# Mutational analysis of a nanobody designed against ribosome-binding factor A

The starting design was a 121-residue nanobody (VHH) with no confidently predicted placement on its target, ribosome-binding factor A from an unclassified Elusimicrobiota bacterium. All structures and effects described here were computed, and none was confirmed by experiment.

Target sequence: MYSRNDRLKELYKELITRLLREVKDPGLTGFLTVTDLSLSVDRKTATVYYSILGSEAEREAAGKALLRAAPYLRVLLKKKVAVKVVPNIVFEYDETPRKASRIDELLNKLEQEKGA

Starting nanobody: QVQLQESGGGLVQAGGSLRLSCAASGRTSGIYFMGWYRQAPGKERELVATIDSDGDPNYADSVRGRFTIARDNAKNTVYLQMNSLNPEDTAVYYCNADKVDFRLITPDEYWGQGTQVTVSS

Folding the sequences together gives this model.
């Protein structure tokens, strides 16, 4: 059985992902993925990890758009949950998918050269 | 630019039922949440129920199982069916609507003037 924090973490991740789908900010032009969410022990801060499949410019624009959206998403989250303390939302870029994709590209390139 | 008009409040005996309605008019495009809050004398305003544009409801624990929220998107109207009422449900009930607009620092939300619900023992 998951702990209460684990269940809240998964709930907030699902809700924030759904609410982000409604965002029409022009800074969100890349493919955004919520990769993880961590919830502080006191449940006052939720850190949303995300990645962007796109250019560096698209990543920078998405970061600014999410910074603008974070307090608004907290207010919207209040309407989706019946808890006493709704966390502040902080976004943090997750380099893991980008680094993994770059490695896959290098491996594919080496395989193509080897097959010749 | 959105006006909310509540109706359906009144006096009801404990164990009874009441149905609240709230119609939104004006510039209603983009309303994502609609819902009900209440405020009893000497208490802070509290969430009762909300419903999003997909029809997914959320309820306060104190009303879960007794109240049902429903939404008619074509009429921009939200309803609150209140069953098994008790005196602790006595309050002014406020309709609320919220547009999702990430160009704003704060949500673009709207409130009705409120309707009194009184539950006699």

Residues are numbered sequentially along each chain, without an antibody numbering scheme. Each candidate was made from, and compared with, the best design so far, termed the parent sequence.

## 1. Position 98

In the presence of glutamine in place of Asp98, predicted binding appeared diminished. The mutation removed a negative charge from CDR3 while keeping a polar side chain. Neither version had a reliable pose, so contacts could not explain the decline, and the parent sequence was retained.

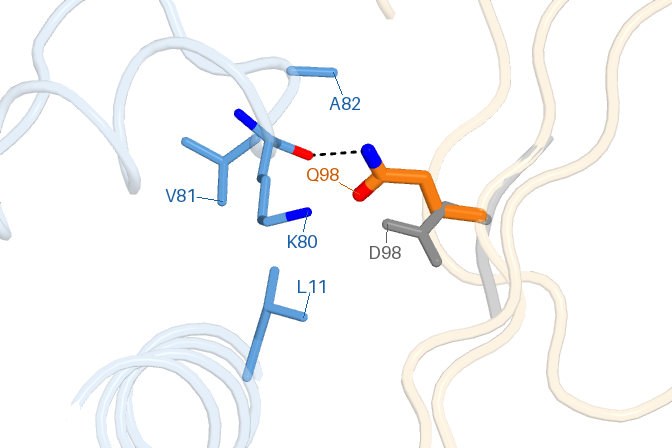
Glutamine (orange) in place of Asp98 (gray), with target residues Leu11, Lys80, Val81 and Ala82 (blue). Only one of the repeated predictions is pictured each time, with dashes for its possible hydrogen bonds; the text follows the consensus of the predictions, so the two can differ.

## 2. Positions 31, 98 and 100

The second candidate combined phenylalanine in place of Ile31 in CDR1 with valine in place of Asp98 and proline in place of Val100 in CDR3, which tended to worsen modelled binding. Added hydrophobicity and a more constrained loop still left the placement uncertain. No single mutation could be blamed, and none was kept.

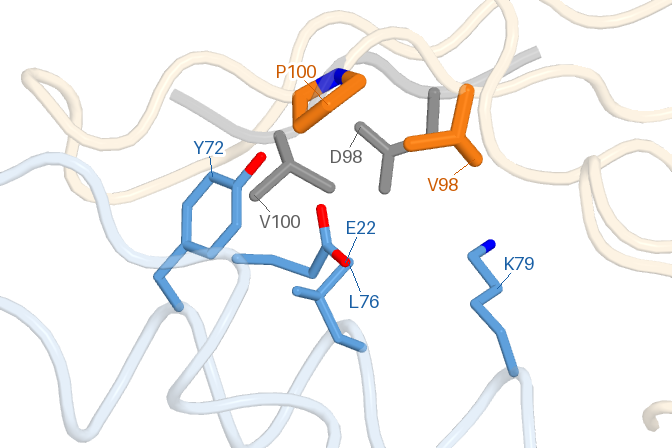
Valine in place of Asp98 and proline in place of Val100, with target residues Glu22, Tyr72, Leu76 and Lys79.

## 3. Positions 102 and 109

The variant with isoleucine in place of both Phe102 and Glu109 was predicted to lose affinity. CDR3 gave up an aromatic ring and a carboxylate for branched hydrocarbon side chains. The binder again lacked a dependable pose, leaving the cause unresolved, and the starting design remained the parent sequence.

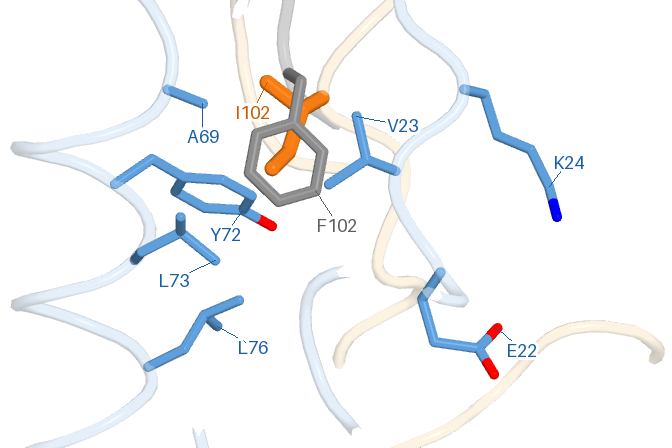
Isoleucine in place of Phe102, with target residues including Glu22, Val23, Lys24 and Tyr72.

## 4. Positions 53, 105 and 107

The predicted effect of arginine in place of Ser53, valine in place of Ile105 and serine in place of Pro107 was favorable. The previously unplaced binder now adopted a defined pose. In CDR3, Val105 lay against the target's helical residues Ala69 and Tyr72, and Ser107 grazed target Val75, while Arg53 in CDR2 formed no persistent contact.

A smaller hydrophobic side chain and release from proline's backbone constraint may have let CDR3 settle against the helix, although the contributions were not separated. All three mutations entered the parent sequence.

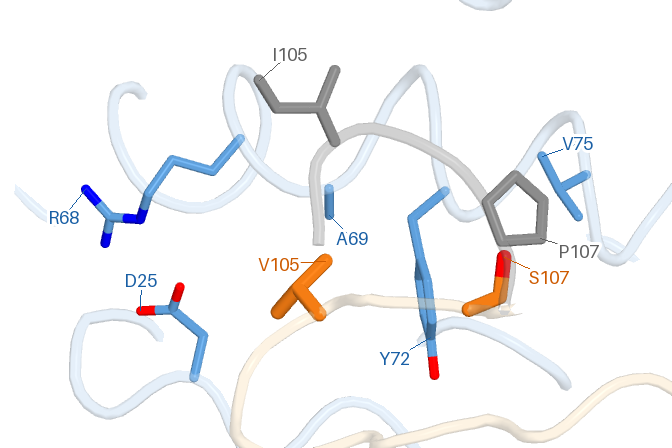
Valine in place of Ile105 and serine in place of Pro107, with target residues including Ala69, Tyr72 and Val75.

## 5. Position 56

With histidine in place of Asp56, modelled binding appeared greatly diminished, and the pose became uncertain. This CDR2 aspartate had made no stable contact, so no broken interaction accounted for the loss. Its negative charge may have complemented the nearby target residues Arg18 and Lys80. Asp56 was retained.

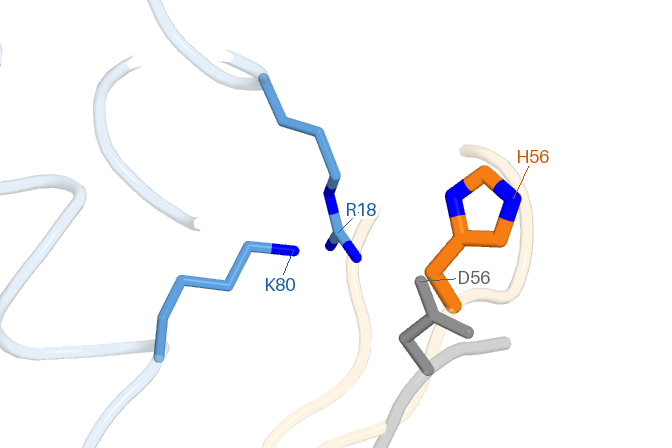
Histidine in place of Asp56, with target residues Arg18 and Lys80.

## 6. Positions 52, 101 and 102

Tyrosine in place of Asp52, glycine in place of Asp101 and tyrosine in place of Phe102 together worsened predicted binding severely, leaving no reliable pose. In the parent sequence, Asp52 of CDR2 formed a salt bridge with target Lys80. In CDR3, Asp101 only brushed target Tyr72, whereas Phe102 rested against Glu22, Val23 and Tyr72 and shared a backbone hydrogen bond with Lys24.

Losing the salt bridge was a plausible cause, but a looser loop or the added hydroxyl at position 102 could also have contributed. The candidate was discarded.

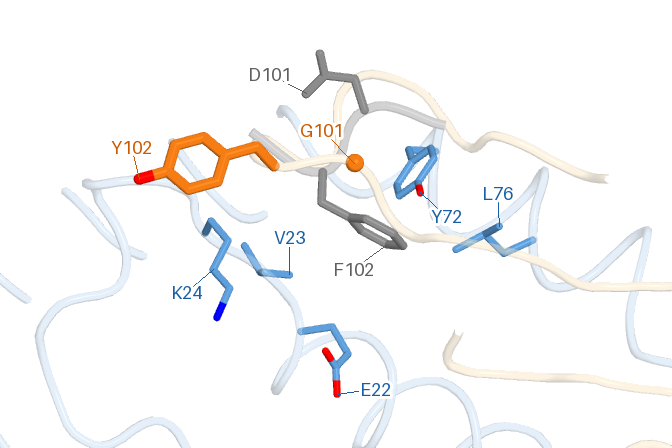
Tyrosine in place of Phe102 and glycine in place of Asp101, with target residues Glu22, Val23, Lys24, Tyr72 and Leu76.

## 7. Position 50

The variant carrying leucine in place of Thr50 was expected to lose much of its affinity. This CDR2 threonine had hydrogen-bonded to the backbone of target Lys79. Leucine is larger and has no hydroxyl, and the variant could not be placed with confidence, suggesting that the site needed a small polar side chain. Thr50 stayed.

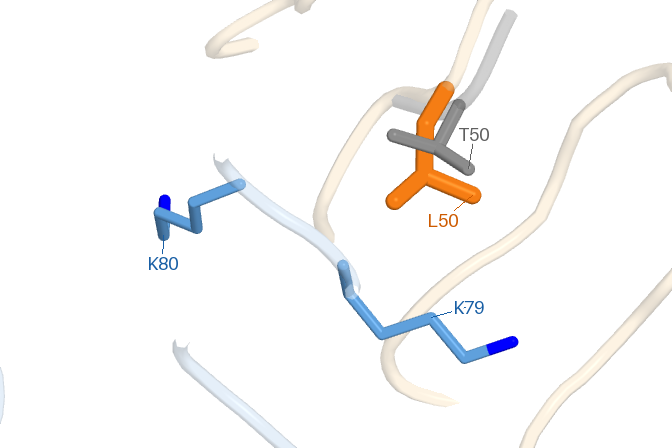
Leucine in place of Thr50, with target residues Lys79 and Lys80.

## 8. Positions 96 and 103

The computed effect of tyrosine in place of Asn96 and aspartate in place of Arg103 was strongly detrimental. Within CDR3, Asn96 had hydrogen-bonded to target Lys79, and Arg103 had lain against target Lys24. The variant had no well-defined pose. A bulky ring may have crowded Lys79, or the short aspartate may have packed poorly despite its complementary charge. Neither mutation was kept.

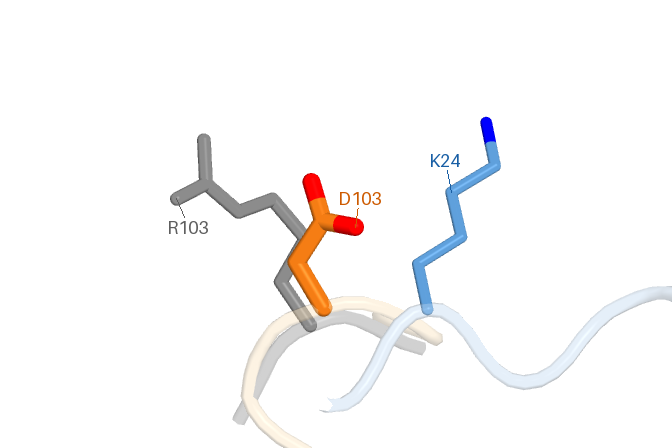
Aspartate in place of Arg103, with target residue Lys24.

## 9. Positions 56, 107 and 109

In the presence of glycine in place of Asp56, threonine in place of Ser107 and aspartate in place of Glu109, predicted binding appeared diminished and the placement became unreliable. Binder Asp56 had lacked a stable contact and Ser107 had touched target Val75 only lightly, but Glu109 had formed a salt bridge with target Lys79. The shorter aspartate may have reached that lysine less well, although the other mutations confounded this reading. The parent sequence was unchanged.

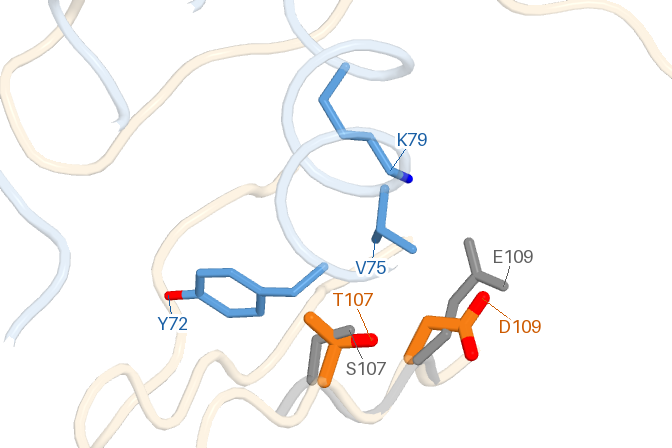
Threonine in place of Ser107 and aspartate in place of Glu109, with target residues Tyr72, Val75 and Lys79.

## 10. Position 108

Glutamate in place of Asp108 tended to improve modelled binding. The mutation lengthened a CDR3 side chain while preserving its charge. Neither residue engaged the target consistently, so contacts did not explain the gain, which may have arisen indirectly through loop conformation. Glu108 was carried forward.

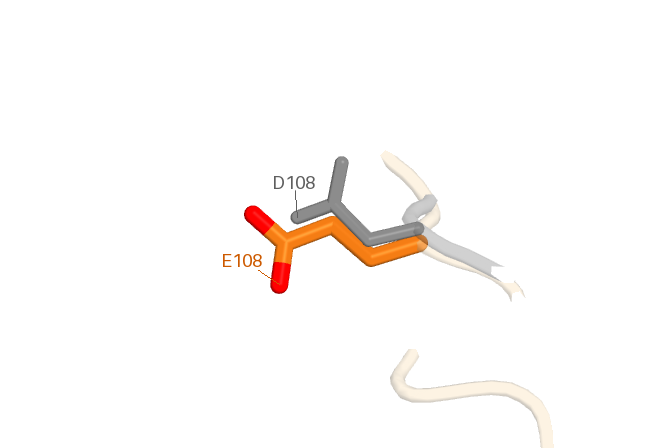
Glutamate in place of Asp108, with no target residue close enough to be drawn.

## 11. Position 98 on the updated parent sequence

The variant with glutamine in place of Asp98, now made in this later background, was predicted to suffer a large loss of affinity. Here Asp98 both packed against target Lys79 and formed a salt bridge with it. Glutamine can hydrogen-bond but cannot pair charges, and the pose became uncertain. This isolated mutation pointed to a need for the carboxylate, consistent with the poorer predictions for the earlier glutamine and valine candidates. Asp98 was retained.

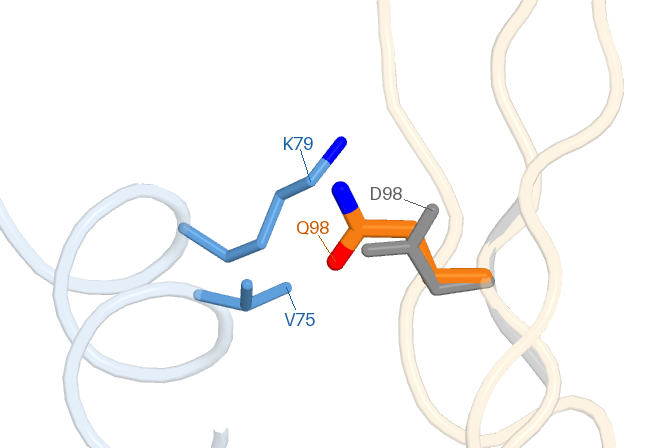
Glutamine in place of Asp98, with target residues Val75 and Lys79.

## 12. Position 33

The effect of aspartate in place of Phe33 on computed binding was strongly detrimental. The CDR1 ring had packed against target Leu76, Lys79 and Lys80, and no dependable pose remained without it. Although an acid might seem suited to these lysines, their hydrocarbon stems and the leucine probably called for nonpolar cover. The mutation was rejected.

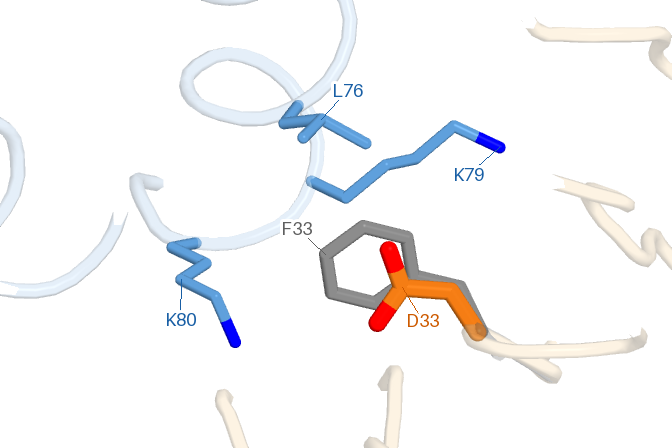
Aspartate in place of Phe33, with target residues Leu76, Lys79 and Lys80.

## 13. Position 103

With histidine in place of Arg103, predicted binding appeared essentially unaffected. Histidine lay against target Lys24 as arginine had, suggesting that this contact depended more on packing than on a full positive charge. With no clear gain, the parent sequence kept Arg103.

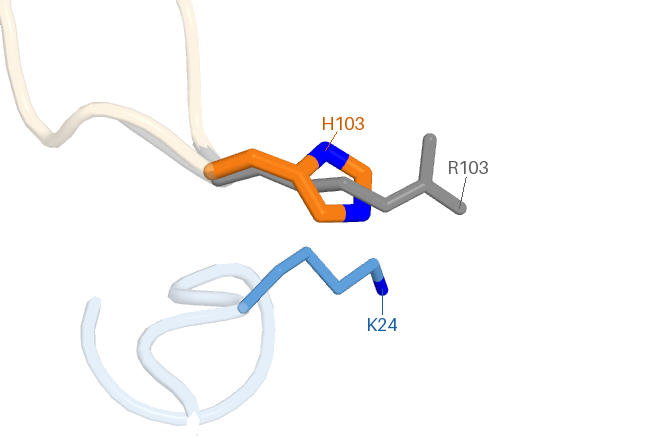
Histidine in place of Arg103, with target residue Lys24.

## 14. Positions 33 and 106

This candidate paired tryptophan in place of Phe33 with serine in place of Thr106, which sharply worsened modelled binding and left the placement in doubt. Binder Phe33 had fitted against target Leu76, Lys79 and Lys80, whereas Thr106 in CDR3 made only a glancing contact with target Tyr72. The larger indole may have overfilled the site, though a role for serine could not be excluded. Both mutations were dropped.

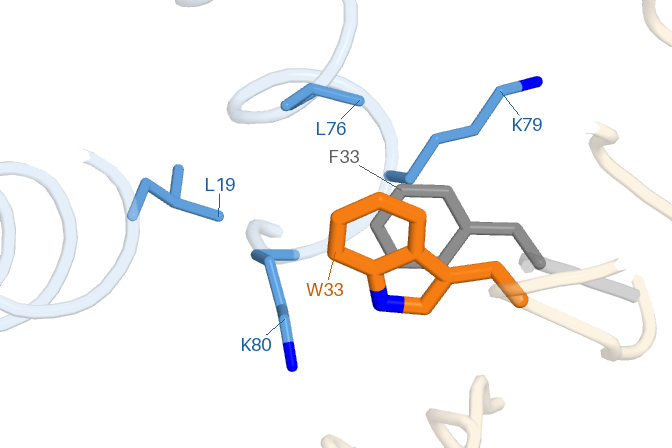
Tryptophan in place of Phe33, with target residues Leu19, Leu76, Lys79 and Lys80.

## 15. Positions 96 and 103

The variant with arginine in place of Asn96 and glutamate in place of Arg103 was expected to lose affinity heavily. With no reliable pose, neither the hydrogen bond to target Lys79 nor the packing against target Lys24 could be recovered. Arginine would have brought bulk and like charge next to Lys79. However, both candidates altering Asn96 also placed an acid at position 103, so the causes remained entangled. The parent sequence stood.

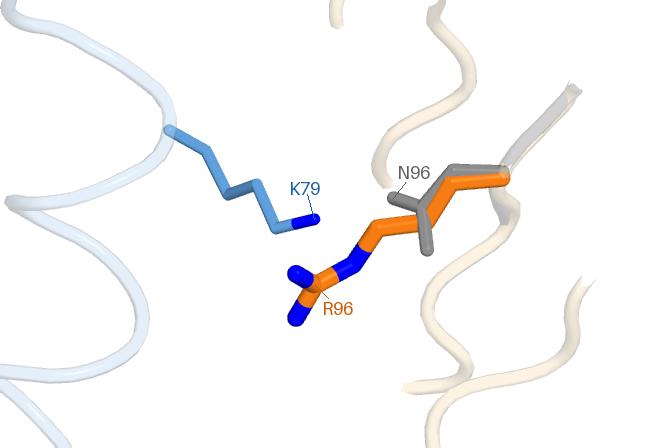
Arginine in place of Asn96, with target residue Lys79.

## 16. Positions 102 and 104

The predicted effect of arginine in place of both Phe102 and Leu104 was strongly favorable. Arg102 gave up the ring's contacts with target Val23 and Tyr72 but kept the backbone hydrogen bond with Lys24, packed against Glu22 and Lys24, and added a salt bridge with Glu22. Position 104 had no lasting target contact before or after.

Elsewhere, binder Arg53 gained a salt bridge with target Glu22, and Tyr32 came to rest against the same residue. Framework Tyr37 exchanged its hydrogen bond to target Lys79 for packing, and Val100 lost contact with target Leu76. Charge pairing around Glu22 was the likeliest explanation, although Arg102 was never tested alone. Both mutations were kept.

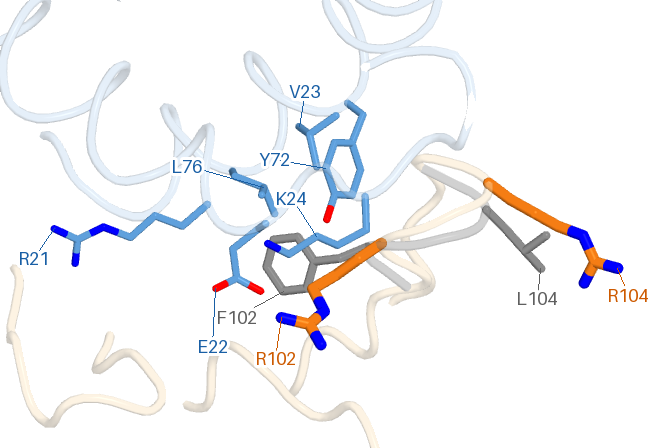
Arginine in place of Phe102 and Leu104, with target residues including Glu22, Val23, Lys24 and Tyr72.

## The final design and the preferences of the target

Candidate 16 was the best overall, with a confidently modelled interface and far better predicted binding than the start. It carried Arg53, Arg102, Arg104, Val105, Ser107 and Glu108.

Final nanobody: QVQLQESGGGLVQAGGSLRLSCAASGRTSGIYFMGWYRQAPGKERELVATIDRDGDPNYADSVRGRFTIARDNAKNTVYLQMNSLNPEDTAVYYCNADKVDRRRVTSEEYWGQGTQVTVSS

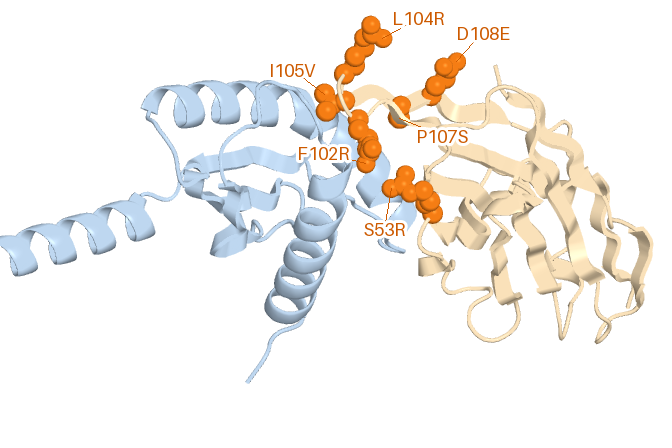
The final complex, with the target pale blue, the binder pale orange and side chains that differ from the start as orange spheres.

The predictions favored a binder built around target Lys79 and Lys80. Acids at binder positions 98 and 109 paired with Lys79, Asp52 paired with Lys80, and Asp56 with nearby Arg18. Compact polar residues supplied hydrogen bonds: Asn96 to Lys79, Thr50 to its backbone, and Asn58 to the backbone of Lys79 and Val81. Phenylalanine at position 33 covered Leu76 and both lysines.

At target Glu22, the predictions favored the opposite charge, supplied by binder Arg53 and Arg102, with the latter's backbone bonded to Lys24. Position 103 accepted arginine or histidine. The surface around target Tyr72 suited small side chains, namely Val100, Val105 and Ser107, with Val105 also reaching Val23, Arg68 and Ala69.

On the evidence of single mutations, the predictions argued against neutralizing Asp98 or placing histidine at 56, leucine at 50 or aspartate at 33. Less certainly, because the mutations came in combination, they disfavored extra bulk at 33 or 96, loss of the acid at 52, a shorter acid at 109 and an acid at 103.